# A nanobody against the dethiobiotin synthetase BioD

The nanobody covers a mixed surface on BioD, an ATP-dependent dethiobiotin synthetase from Alphaproteobacteria: a proline-containing loop and neighbouring helices where charged and nonpolar side chains lie close together.

Target sequence: MSEDSFKERVEKGWLVAERVFGERPPEGQENGLLSDMVMATAYADIWSRPGLGLRDRSLITCIVLAVQEHEKELRVHLRGLANQGVSRLEAEKMMMHISIYIGWPKALEARRIMTEVFDELKIS

Starting nanobody: QLQLVESGGGLVQAGGSMRLSCAASGTVIYLDLGWHRQAPGKQRELVAKIWLGKRTLDDSVKGRFTISRDNTKNTVYLQMNSLKVEDTAVYYCAAEWAPPPGREYWGQGTQVTVSS

Folding the sequences together gives this model.
């Protein structure tokens, strides 16, 4: 793969990620190779694919992160979920739905995190 | 370009209070905002950070310092109460773009001097 082709995939990845989150980081510095590979593979190669929309992908991502208890990443993707137009009510129902499969402690913790994020975003 | 502008530093007596402000330029909702400090001869250390619904405070300032954020002004505040001489340092506003891969931004710092 040529360096120019890789750079194009990295930029495509940032464009897809911007659609997911609603913004990209302010200018200032270039990213490292590992970060560029995440942009090129996760966002440019996977998140961009037709057949499953960004909203559904964001819901799935939040559920996986809740199960794995990756709090920082869950907080990031919950803001992405809100950017995709998921309401507080819908997010509450998602947490209720997963509780019967992942267990009450993980579901209650994920719900607490969601409440904090949506409160900060002022989403009712 | 993101700019971080600190204000509110200066001289204060031990036991007193001071409020630091940091305004971030633009409207950027994925920034973790916080305060670090560097005392003479020491390494820079995290004092307090606020991000998406979570606050972190260094143990040395718990109960005395409070961090808050006004998203409408894109501004973070550090309220410092019961100040000690040991709190004397340059206080730096810091921002981090929270989504991977992350990106850090720093202000130029404001001097806080606590006299006995």
């Amino acid at each position: 793969m040529s360096e120019d082709s890789f750079k194009e995939r990295v930029e495509k990845g940032w464009l897809v990620a911007e659609r997911v989150f609603g913004e990209r980081p302010p200018e200032g510095q270039e990213n490292g190779l590992l970060s560029d590979m995440v942009m090129a593979t996760a966002y440019a190669d996977i998140w961009s694919r037709p057949g499953l929309g960004l909203r559904d992908r964001s819901l799935i991502t939040c559920i996986v992160l809740a199960v794995q208890e990756h709090e920082k990443e869950l907080r990031v993707h919950l803001r992405g979920l809100a950017n995709q137009g998921v309401s507080r009510l819908e997010a509450e129902k998602m947490m209720m739905h997963i509780s019967i499969y992942i267990g009450w402690p993980k579901a209650l913790e994920a719900r607490r995190i969601m409440t904090e994020v949506f409160d900060e975003l002022k989403i009712s | 370009q993101l700019q971080l502008v600190e204000s509110g530093g200066g001289l204060v007596q031990a036991g007193g209070s001071m409020r630091l402000s940091c305004a971030a330029s633009g409207t950027v909702i994925y920034l973790d905002l916080g305060w670090h400090r560097q005392a003479p001869g020491k390494q820079r250390e995290l004092v307090a950070k606020i991000w998406l619904g979570k606050r972190t405070l260094d143990d040395s300032v718990k109960g005395r310092f409070t961090i808050s954020r006004d998203n409408t002004k894109n501004t973070v505040y550090l309220q410092m109460n019961s100040l000690k001489v040991e709190d004397t340092a340059v206080y730096y506003c810091a921002a981090e773009w929270a989504p991977p891969p992350g990106r850090e931004y720093w202000g130029q710092g404001t001097q806080v001097t606590v006299s006995s």

All structures and binding effects here are computed, not measured. Numbering is sequential along each chain, without an antibody scheme. Mutated residues belong to the binder, and their contact partners to the target. Each mutant is made from and compared with the template, the best design so far.

## The target loop and its neighbouring helices

Tyr105 in CDR3 rests on target Pro26 and hydrogen-bonds to its backbone. Changing Tyr105 to Thr leaves predicted affinity about level, and the template stands. Threonine bonds to Gln29 instead, perhaps an even trade.

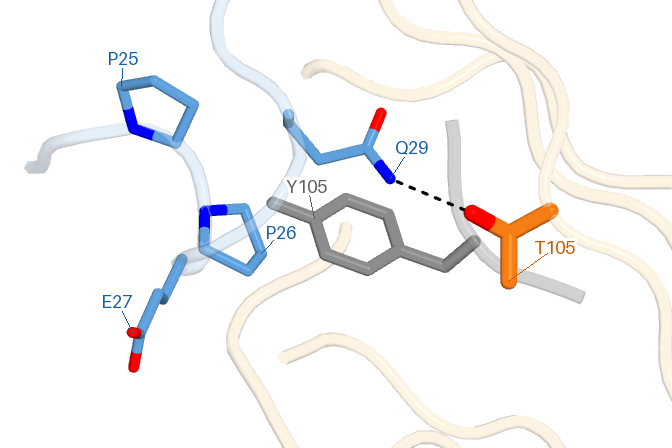
Tyr105 to Thr, with the old side chain gray, the new one orange, and target residues including Pro26 and Gln29 blue. Only one of the repeated predictions is pictured each time, with dashes for its possible hydrogen bonds; only those that persist from model to model count as bonds in the text.

In CDR1, Tyr30 lies against Phe21, Glu23 and Arg79 and hydrogen-bonds to the Phe21 and Gly80 backbones. Tyr30 to Leu brings a large predicted gain and becomes the template. Leucine gives up those bonds but keeps the packing and adds Val76, suggesting that nonpolar fit matters more here.

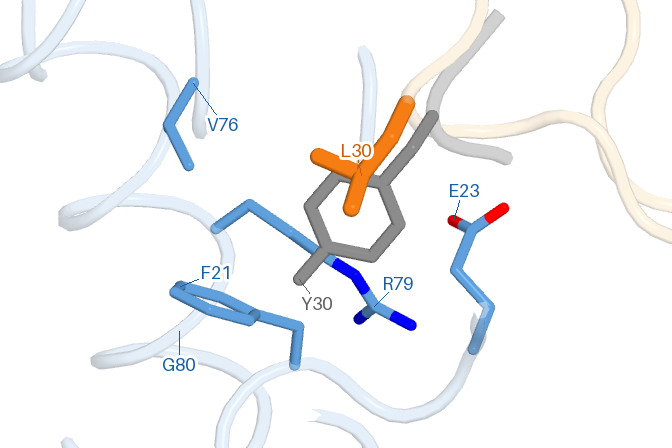
Tyr30 to Leu among target Phe21, Glu23, Val76, Arg79 and Gly80.

The next mutant combines Leu30 to Ile in that pocket, Gly53 to Arg where the backbone bonds to Glu120, and Tyr105 to Asn beside Pro26 and Gln29. Predicted affinity falls sharply. No reliable bound arrangement emerges, so contacts cannot identify a cause.

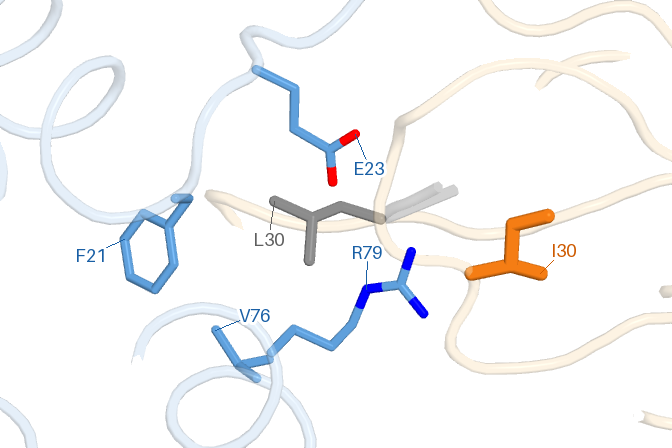
Leu30 to Ile beside target Phe21 and Val76.

Lys54 in CDR2 forms a salt bridge with Glu71 and leans on Arg75. Lys54 to Asp is predicted to impair binding. Aspartate still touches Arg75 but puts negative charge near Glu71, probably turning attraction into repulsion.

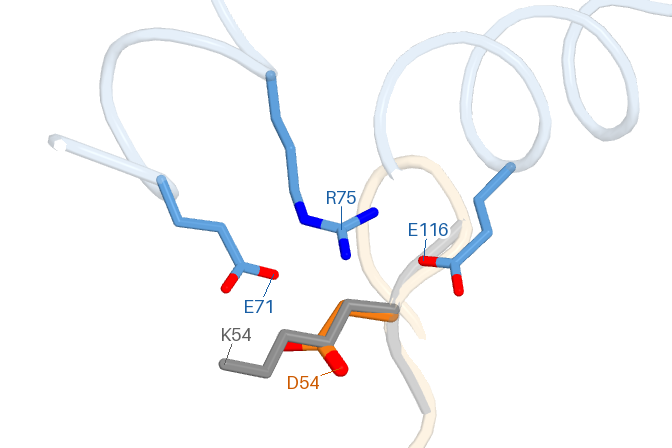
Lys54 to Asp near target Glu71 and Arg75.

Three mutations come together: Trp51 to Leu, replacing a ring against Lys72, Arg75 and Val76; Lys54 to Ser, at the Glu71 bridge; and Arg103 to Leu, beside Gln29. This mutant outperforms the template in silico and replaces it. Leu51 touches Lys72, Ser54 retains only Arg75, and Leu103 adds Pro25. Binder Asp32 gains a salt bridge to Lys72, possibly offsetting the lost one, though no mutation can be credited alone.

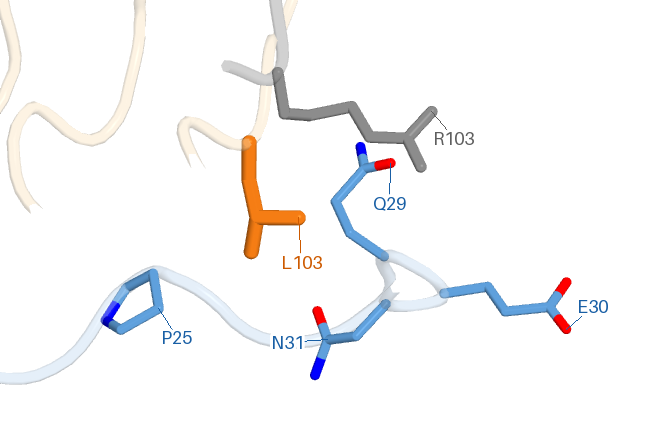
Arg103 to Leu beside target Pro25 and Gln29.

## Either side of target Glu23

Leu30 to Ile now accompanies Asp32 to Tyr, at the Lys72 bridge, and Trp97 to Arg, replacing a ring that lies along Glu23, Arg24 and Pro25. The predicted loss is large, with no dependable model of the complex. Any of the three could be responsible.

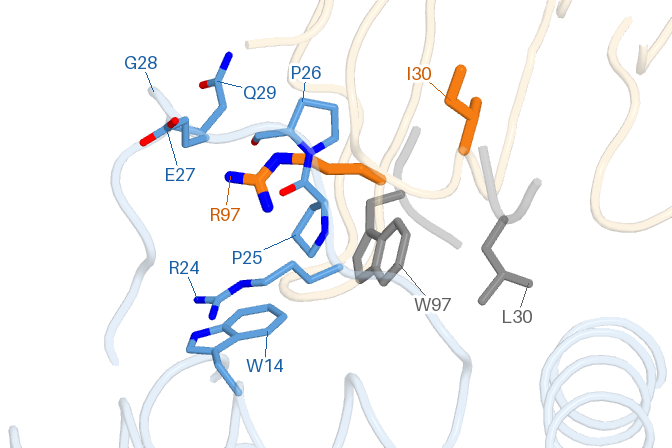
Leu30 to Ile and Trp97 to Arg, overlaid on the template's pose, with target Trp14, Arg24 and Pro25.

Binder Ile29 contacts Arg79 and Leu121, while its backbone bonds to Glu23. Pairing Ile29 to Leu with Trp97 to Arg, on the target loop, is predicted to impair binding severely. The nanobody's placement is uncertain; losing tryptophan's broad face is a plausible but untested cause.

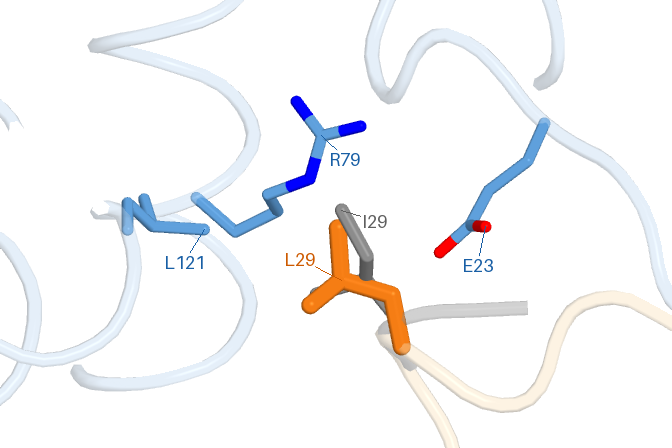
Ile29 to Leu, overlaid on the template's pose, near target Glu23, Arg79 and Leu121.

Leu30 to Asn alters the contact with Phe21 and Val76, while Leu103 to Ile alters that with Pro25 and Gln29. Predicted affinity falls steeply. Asn30 retains only Glu23, and Ile103 meets Trp14, Gln29 and Asn31. Although close to leucine in size, asparagine is probably too polar for the pocket.

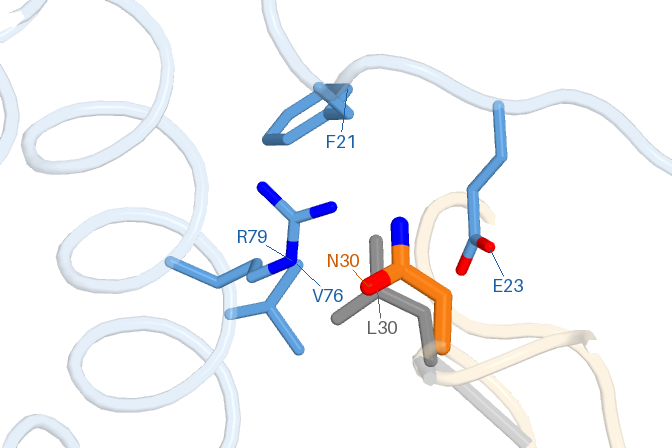
Leu30 to Asn among target Phe21, Glu23 and Val76.

In the same pocket, Leu30 to Ser comes with Glu104 to Leu, at a position that only grazes Gln29. The pair greatly underperforms in silico. Ser30 hydrogen-bonds to Glu23, and Leu104 makes backbone bonds with target Gln29 and Glu30. These apparently cannot replace the packing lost at position 30 and between binder Leu52 and target Val117 and Leu121.

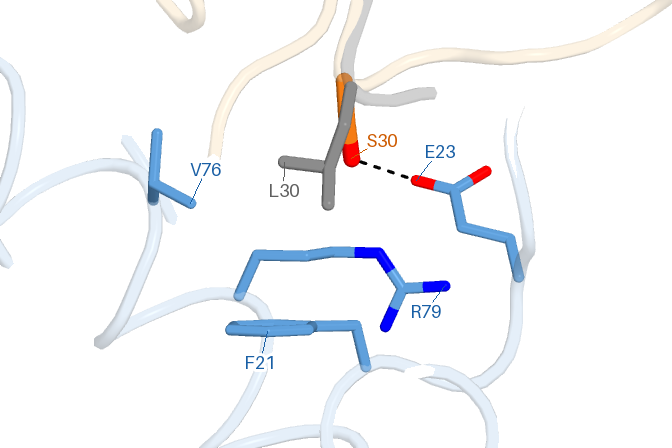
Leu30 to Ser near target Phe21, Glu23 and Val76.

## The helical face around target Arg75 and Val76

Binder Leu52 touches Arg75, Val117 and Leu121, Gly53 skims Arg75, Glu116 and Glu120, and Trp97 covers the loop. Combining Leu52 to Arg, Gly53 to His and Trp97 to Glu gives a large predicted loss. No trustworthy pose results, but placing charges at two packing positions may be costly.

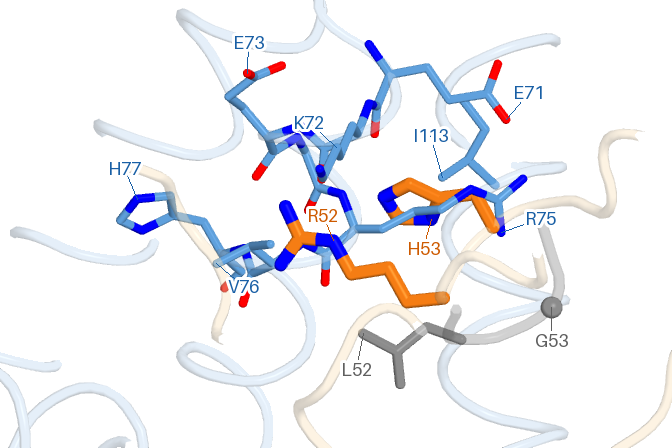
Leu52 to Arg and Gly53 to His, overlaid on the template's pose, near target Arg75 and Val76.

Ser54 to Lys, beside Arg75, is paired with Pro99 to Thr, against Phe21 and Val76. Predicted affinity rises, and both enter the template. Lys54 restores the Glu71 salt bridge, Thr99 keeps proline's partners, and binder Trp97 and Pro100 reach Trp14. Charge pairing, a resettled CDR3, or both may contribute.

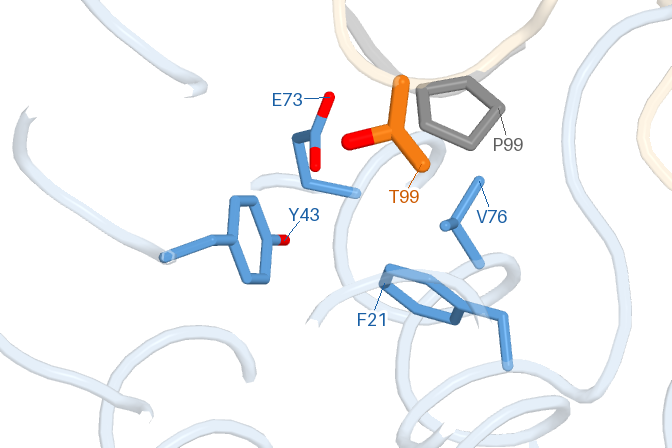
Pro99 to Thr among target Phe21, Tyr43, Glu73 and Val76.

Next come Leu51 to Thr, against Lys72, and Leu103 to Ile, against Pro25, Gln29 and Asn31. Together they are predicted to impair binding greatly. Thr51 keeps Lys72, and Ile103 trades Gln29 for Trp14. The cost may be indirect, since binder Leu30 loses Val76 while Leu52 loses Val117 and Leu121.

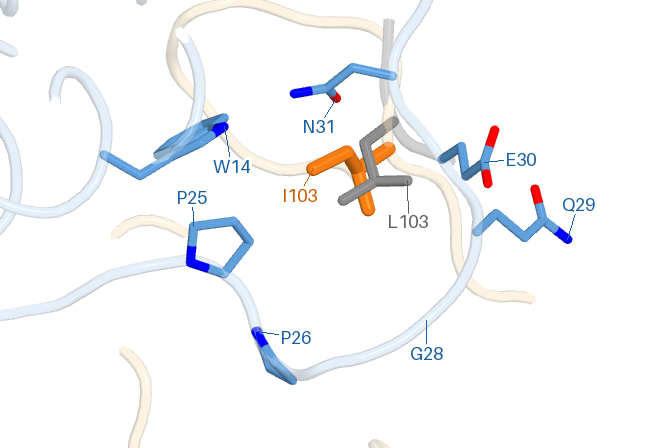
Leu103 to Ile near target Trp14, Pro25 and Asn31.

Leu30 to Thr alone changes the side chain held by Phe21, Glu23, Val76 and Arg79. A large predicted loss follows. Threonine hydrogen-bonds to Glu23 but leaves the other three, the clearest indication that this site prefers leucine's nonpolar reach.

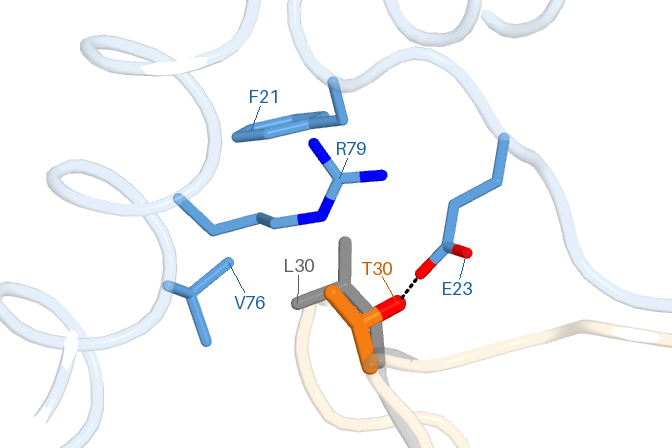
Leu30 to Thr among target Phe21, Glu23, Val76 and Arg79.

Leu30 to Gly, in that pocket, joins Leu51 to Asp, beside Lys72. In silico, the mutant underperforms by a wide margin and cannot be placed reliably. Glycine presumably leaves the pocket empty, while aspartate's separate effect is unknown.

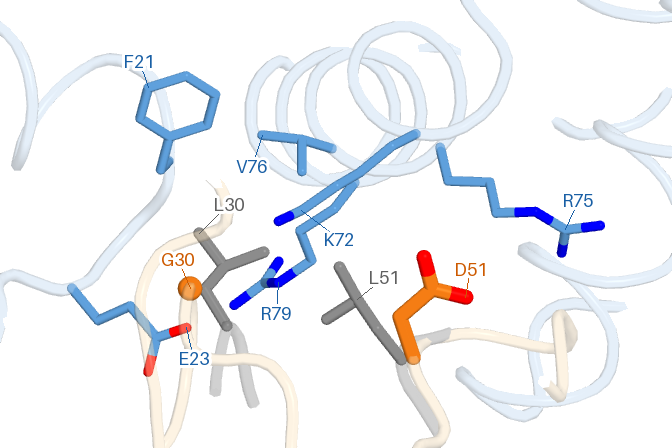
Leu30 to Gly and Leu51 to Asp, overlaid on the template's pose, near target Phe21, Lys72 and Val76.

Leu51 to Tyr, again at Lys72, comes with Trp97 to Lys, where the ring now spans Trp14 and Glu23 through Pro26. Predicted affinity falls far, and the bound geometry is unresolved. Lysine likely cannot replace the ring's flat surface, though tyrosine may also contribute.

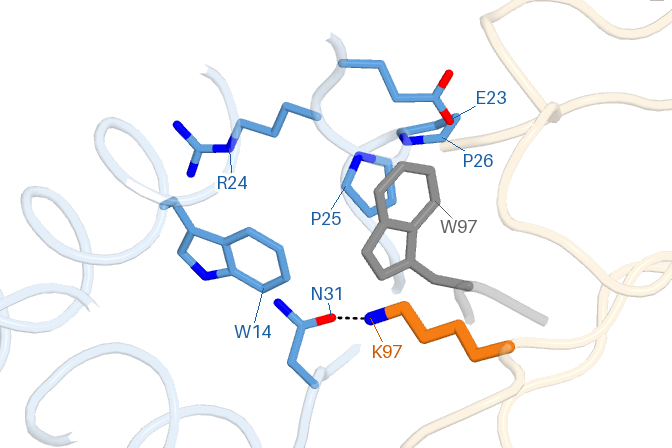
Trp97 to Lys beside target Trp14, Arg24 and Pro25.

## The patch at target Val117 and Leu121

Binder Ile29 and Leu52 both touch Arg79 and Leu121, with Leu52 also meeting Arg75 and Val117. Ile29 to Trp with Leu52 to Tyr produces a large predicted loss. Trp29 keeps its partners, but Tyr52 exchanges Leu121 for Glu120, and binder Leu30 loses Val76. The bulky rings may displace neighbouring packing.

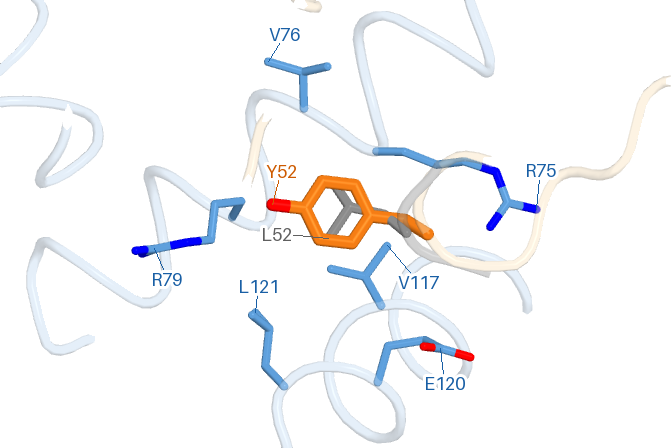
Leu52 to Tyr near target Val117, Glu120 and Leu121.

At the same patch, Ile29 to Val and Leu52 to Ile join Lys54 to Val, at the Glu71 bridge. This mutant underperforms in silico. Val29 keeps only its backbone bond, Ile52 no longer reaches Arg79 or Leu121, and the bridge disappears. Reduced reach and lost charge pairing could both matter.

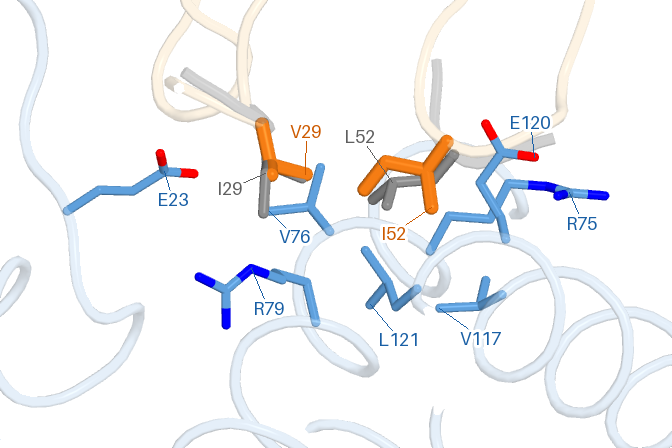
Leu52 to Ile and Ile29 to Val near target Arg79, Val117 and Leu121.

## The whole interface

The best design carries Tyr30 to Leu, Trp51 to Leu, Pro99 to Thr and Arg103 to Leu, with lysine again at position 54. It far outperforms the starting nanobody in silico, and its interface is modelled with confidence.

Final sequence: QLQLVESGGGLVQAGGSMRLSCAASGTVILLDLGWHRQAPGKQRELVAKILLGKRTLDDSVKGRFTISRDNTKNTVYLQMNSLKVEDTAVYYCAAEWATPPGLEYWGQGTQVTVSS

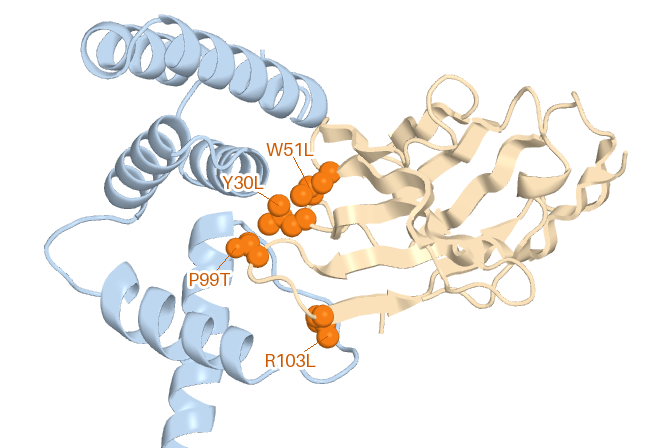
The final complex, with target pale blue, binder pale orange, and side chains differing from the start as orange spheres.

The predictions most clearly favor leucine at binder position 30, against target Phe21 and Val76, over tyrosine or a small polar residue. At position 54 they favor lysine facing Glu71, and a negative charge there is best avoided.

Evidence elsewhere comes mostly from combined mutations and is less certain. It favors Trp97 across the target loop, Ile29 and Leu52 reaching Leu121, and leucines at 51 and 103 against Lys72 and Pro25 respectively. It argues against charged replacements for Trp97 and paired bulky rings at 29 and 52. Overall, the predictions favor closely fitting nonpolar side chains backed by complementary charge, and trading the pocket's packing for hydrogen bonds fares poorly.